Refining a minibinder against a DUF861 domain-containing protein

A phenylalanine on a beta strand, set among leucines, valines and tryptophans, marked the binding site on this target, a DUF861 domain-containing protein from Actinomycetota. Its partner was a helical minibinder of 91 residues. All structures and binding outcomes here were computed predictions, and none was measured in an experiment.

Target sequence: MSSRILWSSGTLEHESLPDGQVREGSPTTAVWEAPVADLSCGLWEHTVGVSTDVESAEIFVVLSGRARIEIEGQDPLEVGPGDVVELAAGARTVWHVSQTLRKFWVMP

Starting binder sequence: DEEVRALKIFAKFLIYLVPKYMPDAENSEEYREEIRRFERRIEEAARRGDAEEMLQYILEFLPLISELASSSKFRRRRRERRKKKKKKKKQ

A model of the two together, with the target as the first chain:
Amino acid sequence: MSSRILWSSGTLEHESLPDGQVREGSPTTAVWEAPVADLSCGLWEHTVGVSTDVESAEIFVVLSGRARIEIEGQDPLEVGPGDVVELAAGARTVWHVSQTLRKFWVMP
Amino acid sequence: DEEVRALKIFAKFLIYLVPKYMPDAENSEEYREEIRRFERRIEEAARRGDAEEMLQYILEFLPLISELASSSKFRRRRRERRKKKKKKKKQ
């Protein structure tokens, strides 16, 4: 049926962001997609720095770290551990990560 | 541990969504048992401070929620079609 171990402890494999997405510092990101059939979910991590993105529809919980998320057309969000956030598809964001942030995300 | 606390909050959020999104699931003993099992496992792992174990249980639970959503949507559409057919026959 399903595996008992879907995720093992460890560091996520980071890569540099495209230059066009970086506004401050040299942040890196990592993504891990859970091997769960018919569901898009996983982990994401972003080191200290400022980056831009165009979001997919998703819900996430911040597991660790802190950021301020500017979202075009609305007031920015201040997020930290335990915050549950919904992002609309196509939202244009600027992530100001002040402490390396890890989130668990689910795309409906 | 802040990860343990965050995962506990998220697990409770997921449980909260079931009756709001799929109200018919509350009437199924099978689904109620799976929700109680998930809640128990999260509580036990949280007491041990084991965030990896908690994440594992959340990942096992999410497909169940997806299955419940599909079944509830499909069953609700069938019930609505049945109600329309009964109204036609009475007319």
């Amino acid at each position: 049926m399903s595996s008992r171990i879907l995720w093992s402890s460890g560091t996520l494999e980071h890569e540099s962001l495209p230059d066009g997405q970086v506004r401050e510092g040299s942040p890196t990101t990592a993504v891990w997609e859970a091997p769960v059939a018919d569901l898009s979910c996983g982990l994401w991590e972003h080191t200290v720095g400022v980056s831009t993105d165009v979001e997919s529809a998703e819900i996430f919980v911040v597991l660790s770290g802190r950021a301020r998320i500017e979202i075009e057309g609305q007031d920015p969000l201040e997020v930290g551990p335990g915050d549950v956030v919904e992002l609309a598809a196509g939202a244009r964001t600027v992530w100001h990560v002040s402490q390396t942030l890890r989130k668990f995300w689910v795309m409906p | 541990d802040e990860e343990v606390r965050a995962l506990k909050i998220f697990a409770k959020f997921l449980i909260y969504l079931v009756p709001k999104y799929m109200p018919d699931a509350e009437n199924s003993e099978e689904y109620r048992e799976e929700i109680r099992r998930f809640e128990r496992r999260i509580e036990e792992a949280a007491r041990r401070g084991d965030a990896e174990e908690m994440l594992q249980y959340i990942l096992e639970f999410l497909p169940l929620i997806s299955e419940l959503a599909s079944s509830s949507k499909f069953r609700r559409r069938r019930r609505e079609r049945r109600k329309k057919k009964k109204k036609k026959k009475k007319q």

That phenylalanine, target Phe104, met binder Phe10 from helix 1 and binder Leu55, Ile58, Leu59 and Leu62 from helix 3. Each round applied mutations to the working design, meaning the best binder so far, and was judged against it.

1. Phe10Glu/Glu52Gln/Glu60Gln was flagged in the prediction as probably looser than the working design. Binder Phe10 had rested on target Val61, Val84 and Phe104, binder Glu52 had hydrogen-bonded to target Ser9, and binder Glu60 had no regular partner. The variant could not be placed reliably on the target. Putting a carboxylate into a hydrophobic patch was the likeliest problem, although the round did not separate the three mutations.

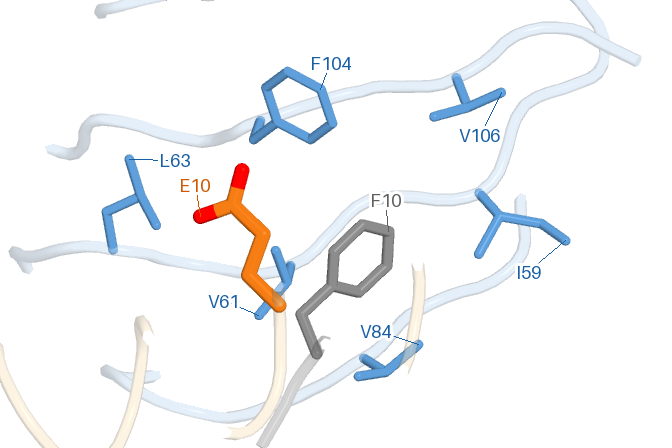
Phe10Glu is shown near target Val61, Val84 and Phe104, with the old side chain gray, the new one orange and target residues blue. Dashes in these pictures mark polar contacts in a single prediction; only those that persist from model to model count as bonds in the text.

2. As for Ile9Thr, the binder ended up with weaker predicted binding. Binder Ile9, in helix 1, had only grazed target Gly82, yet the threonine variant had no dependable pose. So faint a contact did not explain the loss. Threonine is more polar and less suited to helices than isoleucine, so the cost may have arisen within the binder.

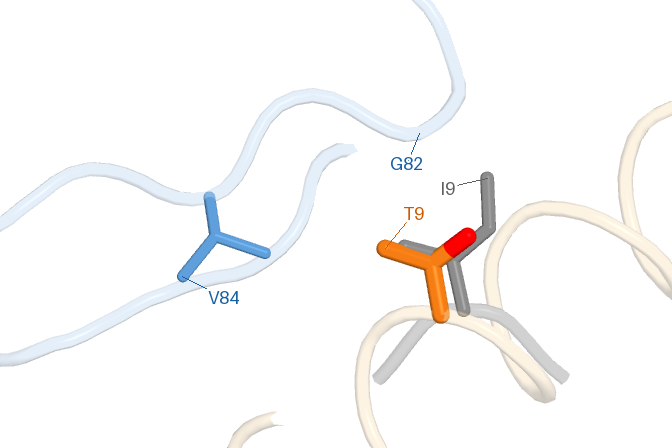
Ile9Thr is shown beside target Gly82 and Val84.

3. Had Ala6Glu/Phe13Leu/Arg41His been adopted, the target was expected to be held far more weakly. In helix 1, binder Ala6 had sat against target Leu63 and binder Phe13 against target Val84, while binder Arg41 in helix 2 made no lasting contact. The new binding geometry was uncertain. Glutamate may have been too large and charged for the alanine's place, and leucine may have covered the valine less well than a ring.

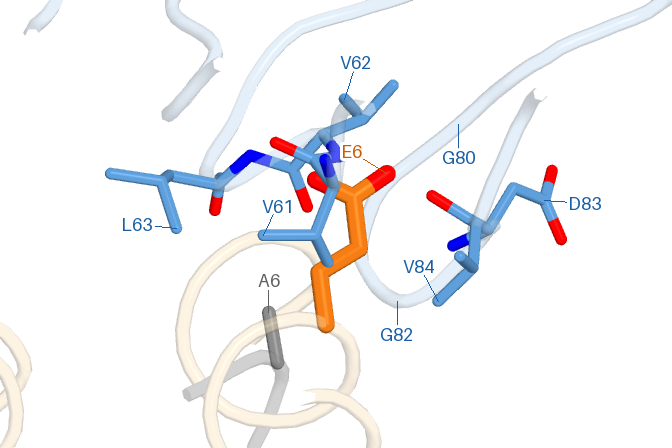
Ala6Glu is shown near target Val61, Leu63 and Gly82, with the variant laid onto the earlier design's pose.

4. Against the working design, Glu2Pro/Leu55Phe/Glu60Leu was predicted to give a poorer binder. Binder Glu2 had touched target Pro81, binder Leu55 had nestled among target Trp7, Leu43 and Phe104, and binder Glu60 lacked a consistent contact. No trustworthy complex emerged. Phenylalanine might have crowded the space between the target's aromatic rings, though the proline or the added leucine could also have contributed.

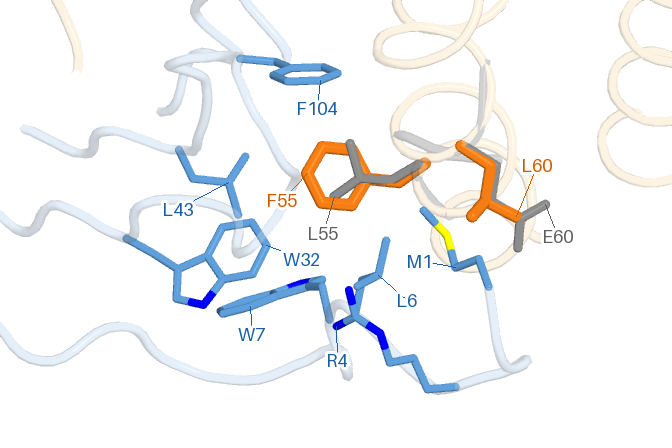
Leu55Phe and Glu60Leu are shown with target Leu6, Trp7, Trp32, Leu43 and Phe104.

5. Glu3Gln/Ile58Ser/Leu62Asp was computed to be probably far looser than the working design. Binder Glu3 had leaned on target Leu63. Binder Ile58 and Leu62 had both covered target Phe104, with the leucine also reaching target Leu39 and Val106. The variant's position was unresolved, but serine and aspartate prefer water, and they plausibly spoiled the hydrophobic face of helix 3.

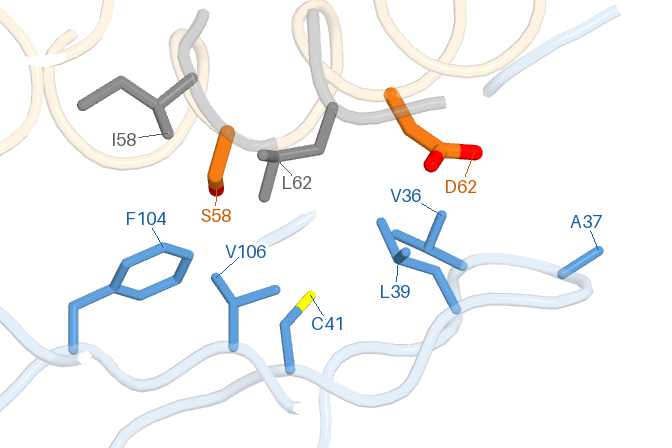
Leu62Asp and Ile58Ser, laid onto the earlier design's pose, are shown near target Leu39, Phe104 and Val106.

6. As for Glu3Phe/Leu59Ile/Leu62Trp, modelled binding ended up worse. Binder Leu59 had fitted against target Leu6, Trp32, Ala34 and Phe104, roughly a helical turn from binder Leu62. All the incoming side chains were hydrophobic, yet no convincing pose resulted. Shape may have been at fault, with tryptophan too bulky beside target Leu39 and Val106, but the isoleucine and the new ring near target Leu63 could not be cleared.

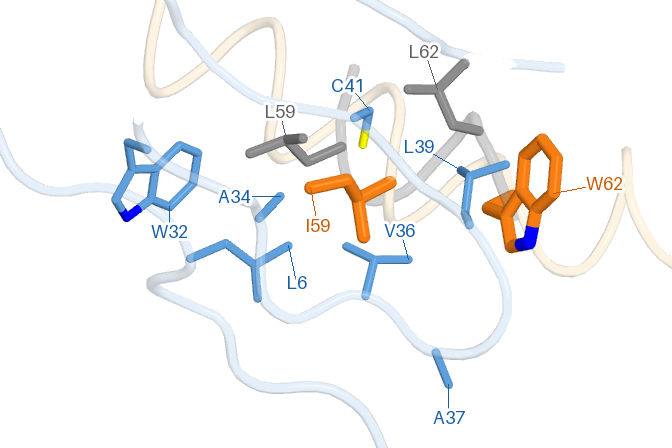
Leu59Ile and Leu62Trp, laid onto the earlier design's pose, are shown with target Leu6, Trp32, Ala34 and Leu39.

7. Had Glu3Ala/Glu52Gln/Gln56Thr been adopted, the predicted hold on the target would have weakened. Binder Glu52 had hydrogen-bonded to the side chain and backbone of target Ser9, and binder Gln56 to the backbone of target Arg4 while touching target Leu6. The new contacts could not be read with confidence. The mutations may have loosened this polar attachment to the target's N-terminal loop, while alanine offered less surface to target Leu63.

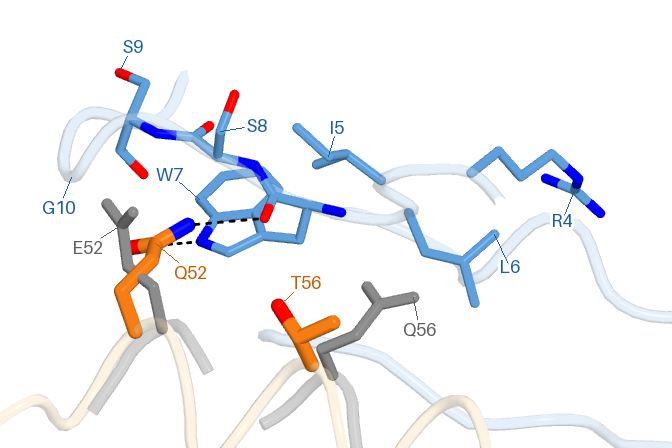
Glu52Gln and Gln56Thr are shown along the target stretch from Arg4 to Gly10.

8. Against the working design, Arg47Glu was predicted to leave binding essentially unchanged. Neither side chain at this helix 2 position engaged the target steadily, which probably explained why reversing the charge mattered so little. Elsewhere, binder Lys90 picked up target Trp44, and binder Phe10 lost target Val84. The starting sequence remained the working design.

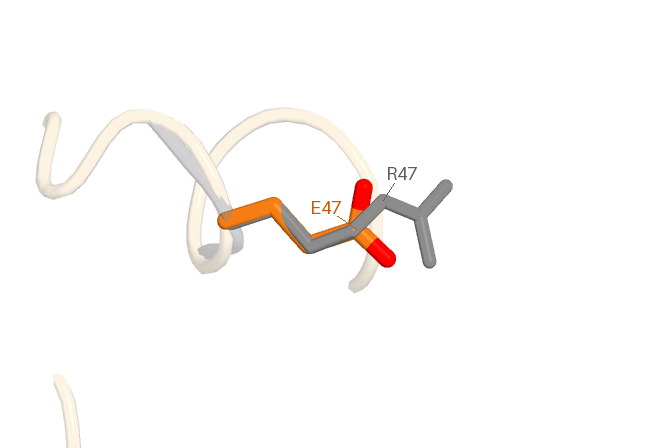
Arg47Glu is shown with no target residue close enough to be drawn.

9. Glu52Asp/Gln56Asn/Ile58Leu was flagged in the prediction as probably far tighter than the working design. Binder Asp52 kept the hydrogen bonds to target Ser9 and also bonded to target Trp7. Binder Asn56 bonded to the backbone of target Leu6 and Trp7, in place of target Arg4. Binder Leu58 stayed on target Phe104, the pose shifted, and binder Phe10 reached target Val106. Aspartate and asparagine keep their predecessors' chemical groups on shorter, less flexible side chains, which may have fastened the loop more snugly, while leucine suits a helix better than isoleucine. The credit could not be divided, and all three were carried forward.

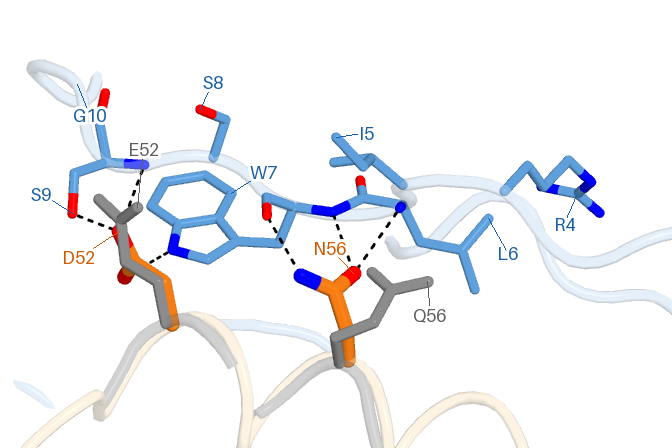
Glu52Asp and Gln56Asn are shown with target Arg4, Leu6, Trp7, Ser8 and Ser9.

10. As for Leu55Ile, the binder ended up binding better in the model. Isoleucine met the same target residues as leucine, namely Trp7, Leu43 and Phe104, so the local contacts did not explain the gain. Farther along helix 3, binder Leu62 recovered a steady contact with target Val106. Moving the side chain's branch closer to the backbone may have subtly improved how the helix sat. Ile55 joined the working design.

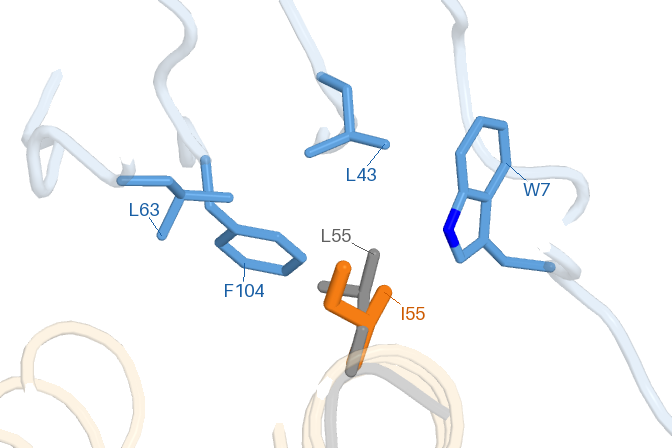
Leu55Ile is shown among target Trp7, Leu43, Leu63 and Phe104.

11. Had Leu62Pro been adopted, the target was expected to be held much more weakly. Binder Leu62 had spanned target Leu39, Phe104 and Val106, of which proline retained only Leu39. The pose moved, and binder Pro63 lost its own contact with target Leu39. Proline has little reach and no backbone amide hydrogen, so it probably both reduced packing and distorted helix 3 beside the existing proline.

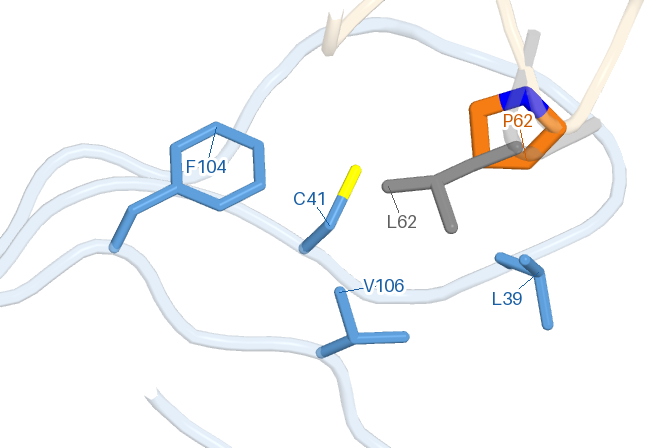
Leu62Pro is shown with target Leu39, Cys41, Phe104 and Val106.

12. Against the working design, Ala6Gly/Phe13Leu/Ile55Ser was predicted to give a far poorer binder. Each mutation trimmed a hydrophobic contact: binder Ala6 had faced target Leu63, binder Phe13 target Val84, and binder Ile55 target Trp7, Leu43 and Phe104. No reliable arrangement was found for the variant. Lost nonpolar surface was a reasonable explanation, perhaps compounded by glycine making helix 1 more flexible.

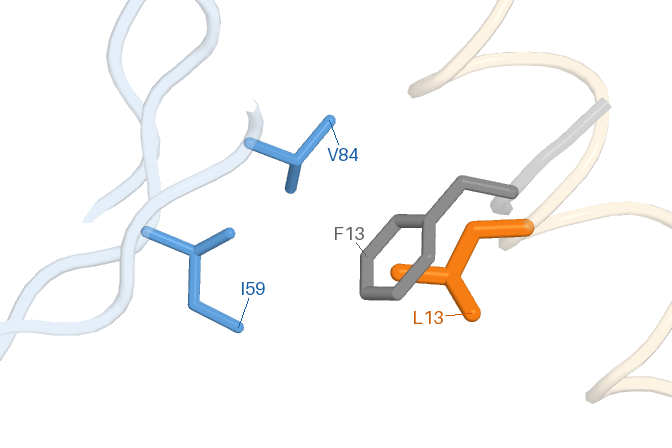
Phe13Leu is shown beside target Ile59 and Val84, with the variant laid onto the earlier design's pose.

13. Glu2Phe/Phe10Val/Asp52Ala was computed to be probably much looser than the working design. Binder Glu2 had lain against target Ser64 and Pro81, and binder Phe10 had bridged target Val61, Val84, Phe104 and Val106. Where the variant would sit was unclear. Valine was likely too short to replace that ring, and alanine could not make the side-chain hydrogen bonds that had joined binder Asp52 to target Trp7 and Ser9.

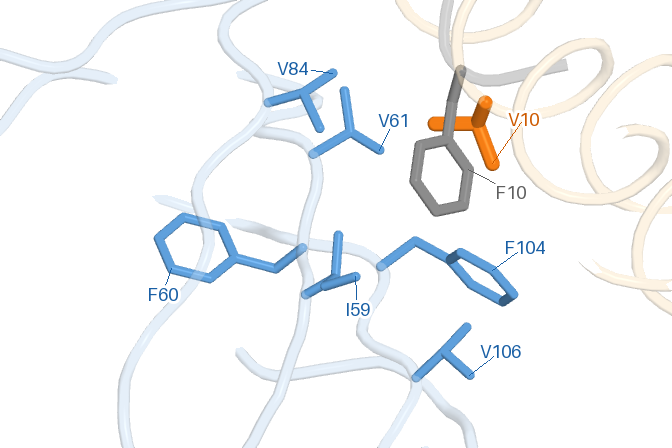
Phe10Val is shown with target Ile59, Val61, Val84, Phe104 and Val106.

14. As for Lys85Asn, predicted binding ended up about as good as before. This binder loop position had no persistent target contact as either lysine or asparagine. The pose shifted, and binder Arg82 came against target Asp38 and hydrogen-bonded to its backbone, without evident benefit. The mutation was not kept in this round.

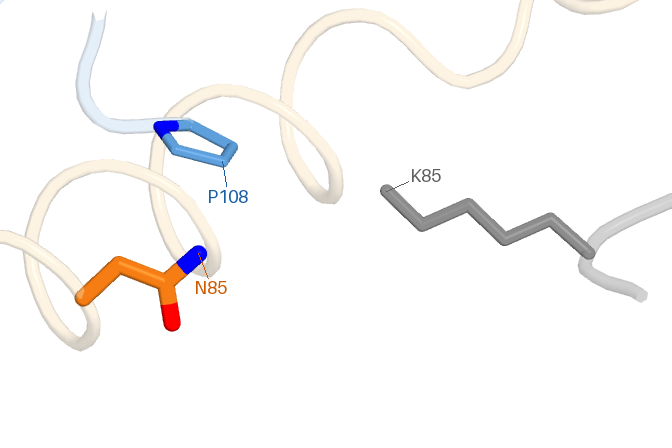
Lys85Asn is shown near target Pro108, with the old binder laid onto the new pose.

15. Had Ala6Glu/Asp52Asn/Leu58Ile been adopted, the modelled hold on the target would have been far weaker. The binder took a different pose, in which its Glu6 touched target Leu63 and hydrogen-bonded to target Ser64. However, binder Asn52 lost the aspartate's attachment to target Trp7 and Ser9, and binder Ile58 came away from target Phe104. The new bond from helix 1 apparently could not repay the losses along helix 3, though no single mutation could be blamed.

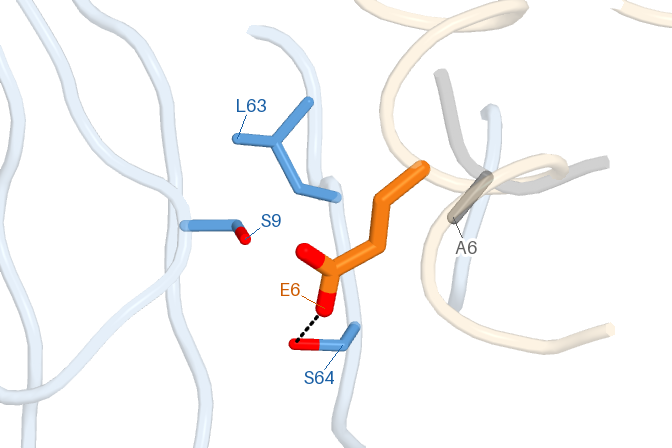
Ala6Glu is shown with target Ser9, Leu63 and Ser64, with the old binder laid onto the new pose.

16. Against the working design, Pro63Ala/Ser66Val/Lys85Asn was predicted to give a better binder. Binder Pro63 had pressed on target Val36 and Leu39, whereas alanine merely brushed Val36. Binder Ser66 had skimmed target Asp38 and Leu39, whereas valine settled onto Leu39. The pose shifted, and binder Leu62 lost target Val106. Removing proline may have steadied helix 3, and valine offered the target leucine a nonpolar partner. Binder Asn85 still made no regular contact and had been neutral alone, which pointed to the other two mutations without separating them. All three were kept.

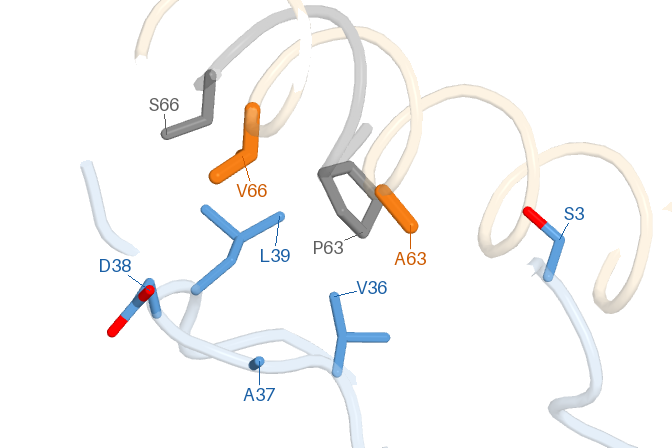
Pro63Ala and Ser66Val are shown near target Val36, Ala37, Asp38 and Leu39.

17. Leu59Val was flagged in the prediction as probably tighter than the working design. Binder Leu59 had by then been touching target Ile5, Trp32, Ala34 and Phe104. Valine kept target Trp32, Ala34 and Phe104, exchanged target Ile5 for Leu6, and added target Cys41. As the pose shifted, binder Val66 left target Leu39. The smaller side chain may have let helix 3 settle more comfortably against the strands, and it was carried forward.

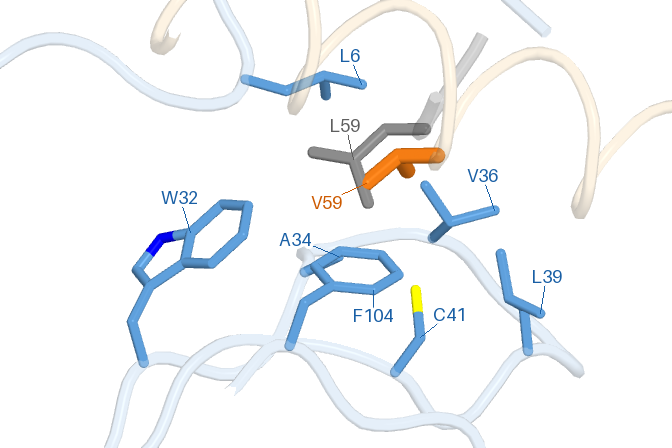
Leu59Val is shown among target Leu6, Trp32, Ala34, Cys41 and Phe104.

The best design overall came from round 17. It carried Glu52Asp/Leu55Ile/Gln56Asn/Ile58Leu/Leu59Val/Pro63Ala/Ser66Val/Lys85Asn and was predicted to bind far better than the starting design, with a confidently modelled interface.

Final binder sequence: DEEVRALKIFAKFLIYLVPKYMPDAENSEEYREEIRRFERRIEEAARRGDADEMINYLVEFLALIVELASSSKFRRRRRERRKKNKKKKKQ

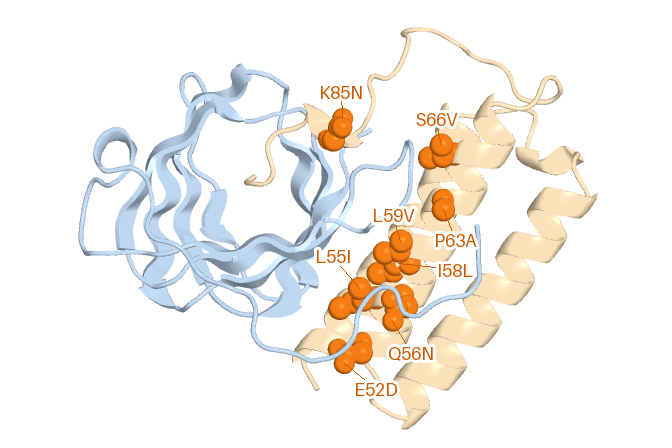
The whole final complex is shown with the target pale blue, the binder pale orange and the side chains that differ from the start as orange spheres.

For this target, the predictions favored a hydrophobic face fitted around target Phe104, with moderately sized aliphatic side chains along helix 3. Binder Ile55 lay by target Trp7 and Leu43, binder Leu58 on the phenylalanine itself, binder Val59 by target Trp32, Ala34 and Cys41, and binder Leu62 by target Leu39 and, once again, Val106. On helix 1, aromatic Phe10 and Phe13 covered the patch around target Ile59 and Val84, small Ala6 sat against target Leu63, and Ile9 met target Gly82.

Beside that face, the predictions favored short polar side chains, binder Asp52 and Asn56, hydrogen-bonded to the target loop around Trp7 and Ser9. They disfavored proline at binder position 62 and threonine at binder position 9. Variants that put polar groups into the hydrophobic face, placed large rings at binder positions 55 or 62, or shrank the helix 1 phenylalanines also had weaker predicted binding, although those mutations were tested only in combinations.